Client: The target is ferrous iron transport protein A from Bifidobacterium, or possibly one domain of it: MALPRQIPSGARVVVRVIEGVDPADGRTKFRDFVGHVLAWDGRTLELSRDAAANGSRPQQRVSIDADTIATLKPVPERPRVRP

The starting binder is this nanobody: EVQLVESGGGLVKPGGSLRLSCAASGFTFSDYALAWFRQAPGKEREFVSAIFPLGITQYADSVKGRFTISRDNAKNSLYLQMNSLRAEDTAVYYCAADNKKIVYRWTPSTMDYWGQGTLVTVSS

Modelled complex:
């Protein structure tokens, strides 16, 4: 996996992280964070995670160690999503 | 040995200001996300503010615009500037640190290290 050296502040991305291995079946557990990049220094990603479109979760600030990132991809701005 | 030591608490009138400090040792300060929590009498410990390793900040809604968190990595110190203090800000304030690889929750159970606390009393 090759992460870019630089990511523009404000870019919207989806970041899939590795949270561990499920002991019940041995499969890798993933979690996706979608949001706007606040800072990236090649080792740590700080992200403004988008609020859930249905209002169930507010915007979150997230710090993610690069070692845990499985994929990081640019995404378009959120389309309008009804509740 | 990891230590977090808070200072700067005291008695202040409503509308006043205080600046809290937290001196850290025993770990690589710049790698940690740092936070202030507070616990009022008879209540659970609650999140106040956080600052991430690259300097991004977060605040509880009840303190936004009144409190400012900052860090000085050269001095291994965390600060909380508290302005426009109110009686409901009365609490013991705790410095906390988190070195998890993914940090997005601010609850007492997610913090790795805690200070002893410093008392802030806002009263006439």
């Amino acid at each position: 996996m090759a992460l870019p050296r630089q990511i523009p502040s404000g870019a919207r991305v989806v970041v899939r992280v590795i949270e561990g291995v499920d002991p019940a079946d041995g499969r890798t557990k993933f979690r996706d964070f979608v949001g706007h990049v606040l800072a990236w220094d090649g080792r740590t990603l700080e992200l403004s995670r988008d609020a859930a479109a249905n209002g169930s979760r507010p915007q979150q600030r997230v710090s993610i160690d690069a070692d845990t990132i499985a994929t990081l991809k640019p995404v378009p701005e959120r389309p309008r999503v009804r509740p | 040995e990891v230590q977090l030591v808070e200072s700067g608490g005291g008695l202040v009138k409503p509308g006043g200001s205080l600046r809290l400090s937290c001196a850290a040792s025993g770990f690589t300060f710049s790698d940690y996300a740092l936070a202030w929590f507070r616990q009022a009498p008879g209540k659970e410990r609650e999140f106040v503010s956080a600052i991430f390793p690259l300097g991004i900040t977060q605040y509880a809604d009840s303190v936004k615009g009144r409190f400012t968190i900052s860090r000085d990595n050269a001095k291994n110190s965390l600060y909380l500037q508290m302005n426009s203090l109110r009686a409901e800000d009365t609490a013991v304030y705790y410095c906390a640190a988190d070195n998890k690889k993914i940090v997005y929750r601010w609850t007492p159970s997610t913090m790795d290290y805690w200070g002893q606390g410093t008392l802030v009393t806002v009263s006439s």

Where do they meet?

Consultant: Mostly along the target's strands. In the binder's CDR2 loop, Phe52, Leu54 and Ile56 gather around target Glu46. In CDR3, Lys101 and Val103 pair their backbones with target Asp65 and Ser63, while Ile102 and Tyr104 rest against target Phe33. Numbering is sequential along each chain, with no antibody scheme. All structures and binding effects here are computed, not measured.

Client: The first trial is P53R. Will the target be bound less tightly?

Consultant: No, more tightly, by prediction. Binder Pro53 only grazes target Glu46 and Ser63. Arginine hydrogen bonds to Ser63, forms a salt bridge with target Asp65 and bonds to Glu46 through its backbone. Proline has no backbone NH to donate, so both backbone and side chain may contribute. The variant becomes the working design.

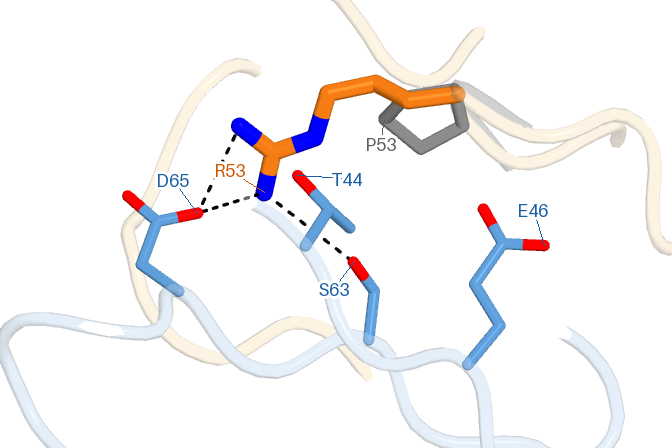
P53R beside target Thr44, Glu46, Ser63 and Asp65, with the old side chain gray, the new one orange and target residues blue. Only one of the repeated predictions is pictured each time, with dashes for its possible hydrogen bonds; the description keeps to bonds found in a majority of the models.

Client: Is Y104I likely to gain or lose affinity?

Consultant: Likely neither; predicted affinity holds. Isoleucine still lies against target Phe33 and Val62, but gives up tyrosine's hydrogen bond to Arg31 and contact with Gln60. Binder Ile102 also leaves Phe33, while binder Arg105 moves away from the like-charged Arg31, perhaps offsetting the losses. Tyr104 stays.

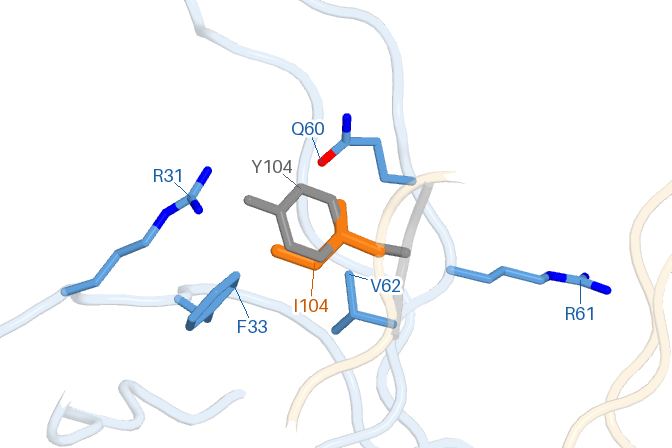
Y104I with target Arg31, Phe33, Gln60 and Val62.

Client: If D31V were built, would it beat the working design?

Consultant: Probably not; they are expected to be even. Binder Asp31, in CDR1, forms a salt bridge with target Arg43, which valine hardly reaches. That bridge seems dispensable, as charge pairs exposed to water often are. Asp31 is kept.

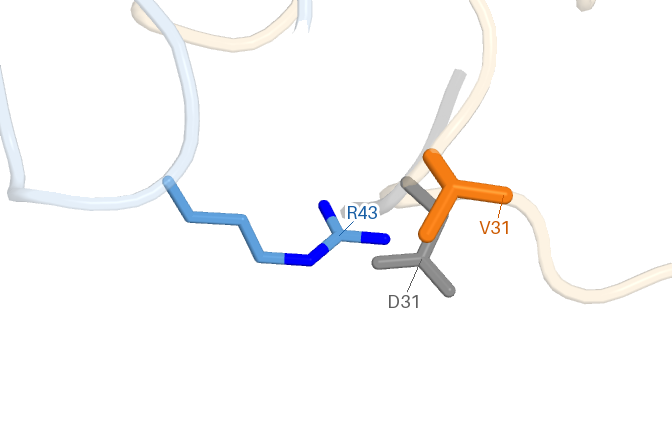
D31V next to target Arg43.

Client: Does I56M loosen the hold on the target?

Consultant: Yes, predicted binding is far weaker. Binder Ile56 fits against target Leu38, Glu46 and Arg61. The methionine variant cannot be placed reliably, so there are no new contacts to read, but this spot may need a shorter, branched side chain. The mutation is dropped.

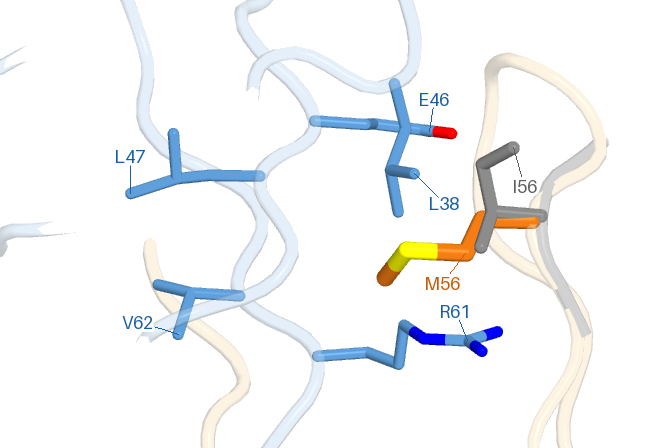
I56M laid onto the earlier design's pose, near target Leu38, Glu46 and Arg61.

Client: How do you assess F52I together with V103I: a gain or a loss?

Consultant: A large predicted loss of affinity. Binder Phe52 spreads over target Glu46, Arg61, Val62 and Ser63, and Val103 pairs with the Ser63 backbone. No trustworthy complex emerges for the variant, and this trial alone cannot divide the blame. Neither mutation goes forward.

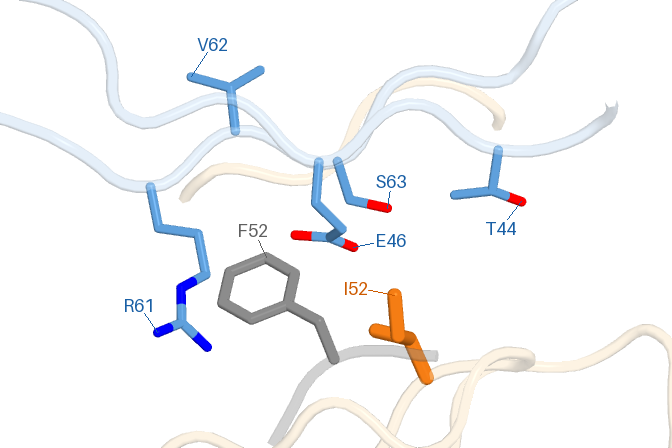
F52I with target Glu46, Arg61, Val62 and Ser63.

Client: Would a V103Q variant outdo the working design?

Consultant: Probably not; the prediction is a tie. Glutamine makes the same backbone hydrogen bond to target Ser63 as valine, and such a bond need not depend much on the side chain. The working design is unchanged.

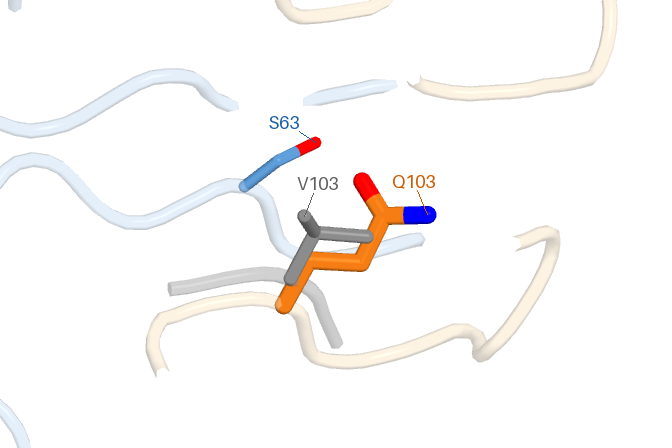
V103Q beside target Ser63.

Client: Will the target be held less tightly after F52S?

Consultant: No, about equally tightly in the model. The ring's broad packing disappears, but serine hydrogen bonds to target Glu46. Binder Arg53 and Leu54 lose their backbone bonds to Glu46, and Arg53 moves its salt bridge from target Asp65 to Asp41. The new polar contacts may make up for those lost. Phe52 remains.

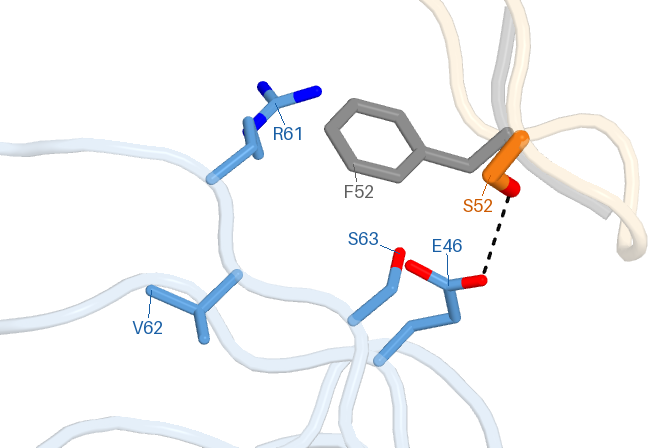
F52S among target Glu46, Arg61, Val62 and Ser63.

Client: Should I expect I56T to gain or lose affinity?

Consultant: It is predicted to gain. Threonine preserves isoleucine's contacts with target Leu38, Glu46 and Arg61, including the backbone bond to Glu46, and adds a side-chain hydrogen bond to that glutamate. The likely benefit is a similar branched shape that now offers a hydroxyl to the carboxylate. Thr56 joins the working design.

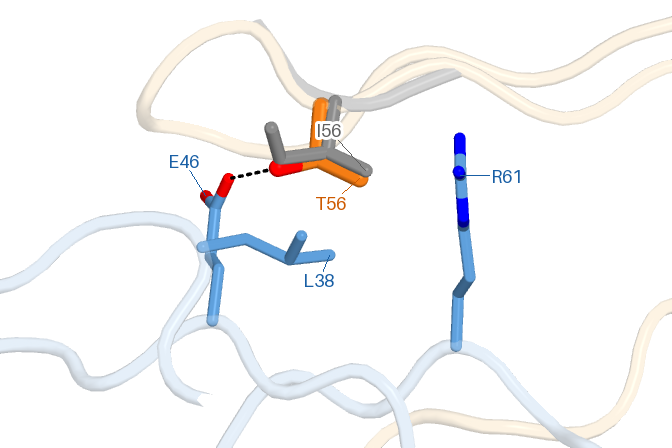
I56T with target Leu38, Glu46 and Arg61.

Client: Suppose T57Q were built. Would it bind better than that design?

Consultant: Probably not; they come out level in the prediction. Either residue bonds to target Arg61 through the binder's backbone, which may explain the indifference. Thr57 stays.

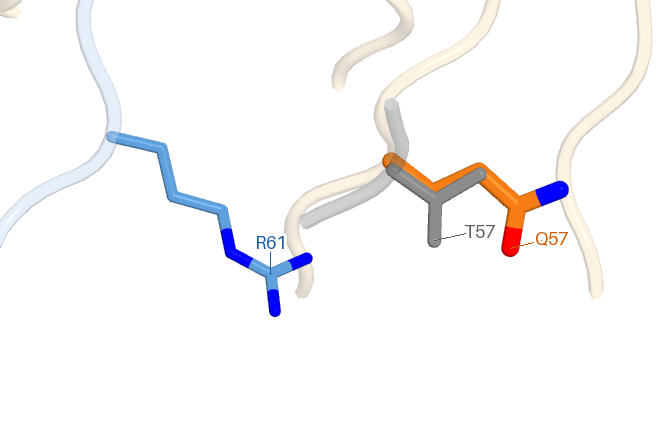
T57Q next to target Arg61.

Client: Is binding weaker after Y104W?

Consultant: No, it is computed to be about the same. In the working design, binder Tyr104 touches target Phe33, Gln60 and Val62. Tryptophan covers Arg31, Phe33 and Val62 and makes a backbone hydrogen bond to Gln60. As with isoleucine, covering the nonpolar Phe33 and Val62 appears to be enough. Tyr104 is retained.

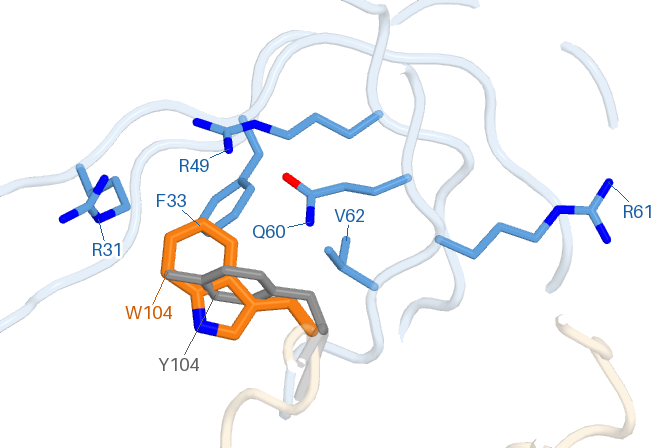
Y104W with target Arg31, Phe33, Gln60 and Val62.

Client: What about F52I by itself: gain or loss?

Consultant: A large loss is expected. The contacts of binder Phe52 with target Glu46 and the strand from Arg61 to Ser63 give way to no dependable binding arrangement. Since serine is tolerated, losing the ring is not a sufficient explanation. Isoleucine branches right beside the backbone and may crowd the site or distort the loop. Phe52 stays.

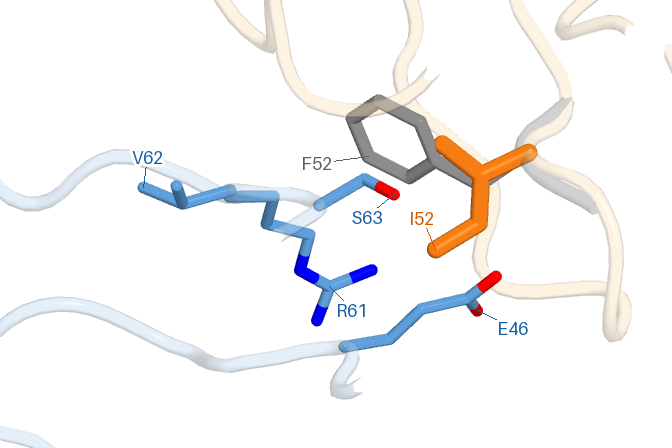
F52I laid onto the earlier design's pose, near target Glu46, Arg61, Val62 and Ser63.

Client: Would L54F combined with K101Q beat the working design?

Consultant: Probably not; it is predicted to fall far short. Binder Leu54 nestles among target Ala39, Trp40, Asp41, Thr44 and Glu46. Binder Lys101 lies along target Asp65 and Thr68 and forms a salt bridge with Asp67. The variant's placement is too uncertain to show whether the bulkier ring, the missing charge or both are responsible. Both mutations are set aside.

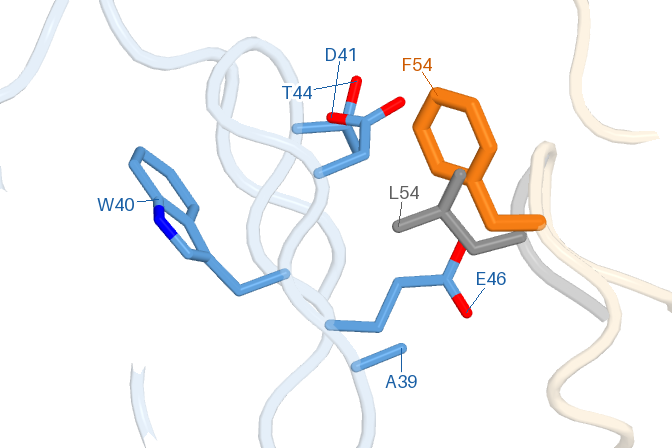
L54F laid onto the earlier design's pose, among target Ala39, Trp40, Asp41, Thr44 and Glu46.

Client: Will Q58E with V103I leave the target less tightly bound?

Consultant: No, more tightly, according to the model. Binder Gln58 only brushes target Arg61, whereas glutamate settles against it. Opposite charges may help, although no salt bridge appears. Ile103 keeps the backbone bond to target Ser63. Elsewhere, binder Arg53 gains a salt bridge with target Asp41, and binder Tyr104 a backbone bond to target Gln60. Neither mutation can be credited alone, and both enter the working design.

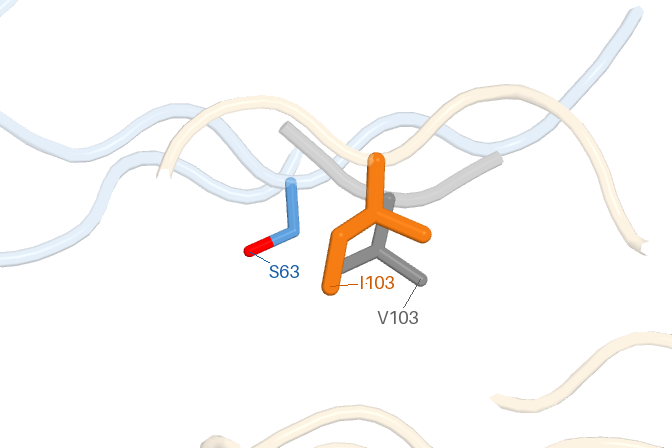
V103I beside target Ser63.

Client: Is L54Y likely to raise or lower affinity?

Consultant: The prediction lowers it sharply. Tyrosine keeps leucine's contacts with target Asp41 and Glu46 but loses Ala39, Trp40 and Thr44. Binder Asp31 loses its bridge to target Arg43, and binder Arg53 switches from target Asp41 to Asp65. The ring seems too large for leucine's niche, which would also fit the trial containing L54F. Leu54 is kept.

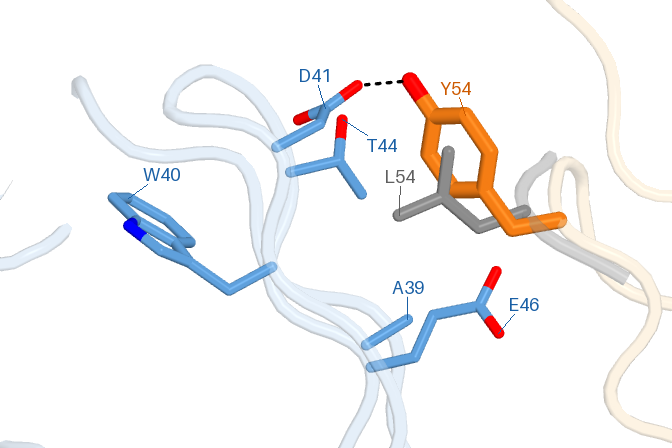
L54Y with target Ala39, Trp40, Asp41, Thr44 and Glu46.

Client: If R53E and I102V were built together, would they bind better?

Consultant: Probably not; expected binding is far poorer, with no credible placement on the target. Binder Arg53 pairs with target Asp41 and hydrogen bonds to Thr44, so glutamate would bring negative charge to an acidic neighbor. Binder Ile102 contacts target Val17, Glu19, Phe33 and Thr68, a space valine might underfill. Either could explain the loss, and neither is adopted.

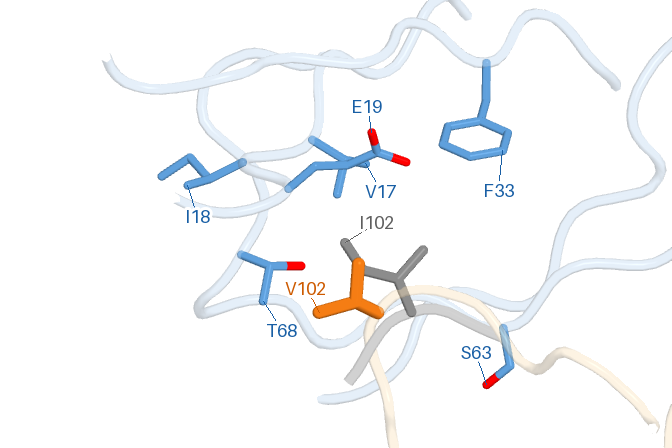
I102V among target Val17, Glu19, Phe33 and Thr68.

Client: Will the target be bound less tightly after F52T plus Y104I?

Consultant: Yes, much less tightly, as modelled. Binder Thr52 touches and hydrogen bonds to target Glu46 but loses the ring's contacts from Arg61 to Ser63, and binder Arg53 and Leu54 lose their backbone bonds to Glu46. Ile104 keeps target Phe33 and Val62 but lacks the bonds Tyr104 now makes to Glu19, Arg31 and Gln60. Threonine branches like isoleucine, which casts suspicion on position 52. However, the neutral result for Y104I comes from an earlier design, so the cause stays open. Both mutations are dropped.

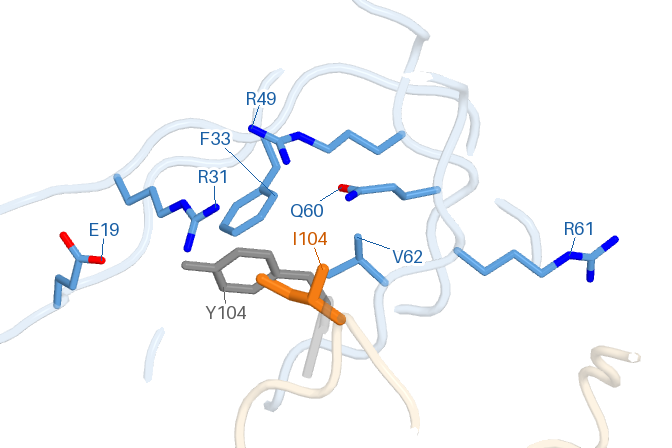
Y104I with target Glu19, Arg31, Phe33, Gln60 and Val62.

Client: Which design is best overall?

Consultant: The one carrying P53R, I56T, Q58E and V103I. Its interface is confidently modelled, and it is predicted to bind far better than the start: EVQLVESGGGLVKPGGSLRLSCAASGFTFSDYALAWFRQAPGKEREFVSAIFRLGTTEYADSVKGRFTISRDNAKNSLYLQMNSLRAEDTAVYYCAADNKKIIYRWTPSTMDYWGQGTLVTVSS

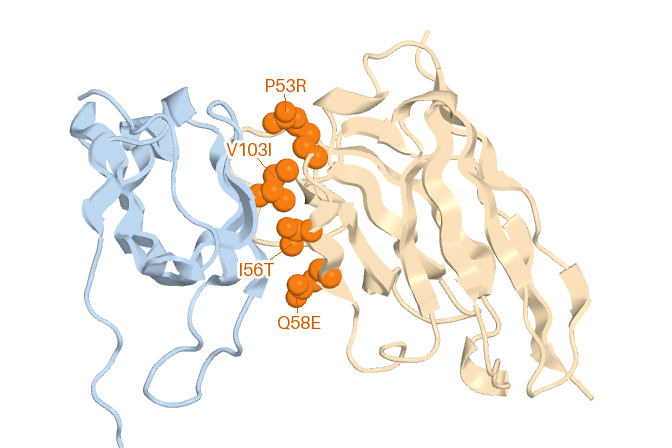
The whole final complex, with the target pale blue, the binder pale orange and side chains that differ from the start as orange spheres.

Client: So what does this target want from a binder?

Consultant: The predictions favor a CDR2 that surrounds target Glu46 with hydrogen bond donors. That means arginine at binder position 53, within reach of a target aspartate, leucine at 54 for a close nonpolar fit, and compact, hydroxyl-bearing threonine at 56. Phenylalanine suits 52, though serine ties with it in an earlier design. Glu58, beside target Arg61, is favored in combination with Ile103.

In CDR3, they favor backbone pairing with target Ser63 and Asp65, and a sizeable hydrophobic side chain at 104 over target Phe33 and Val62. Positive Lys101 and nonpolar Ile102 are sensible to keep, though neither is varied alone. Binder positions 31, 57 and 103 look more forgiving. The predictions argue against methionine at 56, aromatic rings at 54, and isoleucine, or possibly any side chain branched next to the backbone, at 52.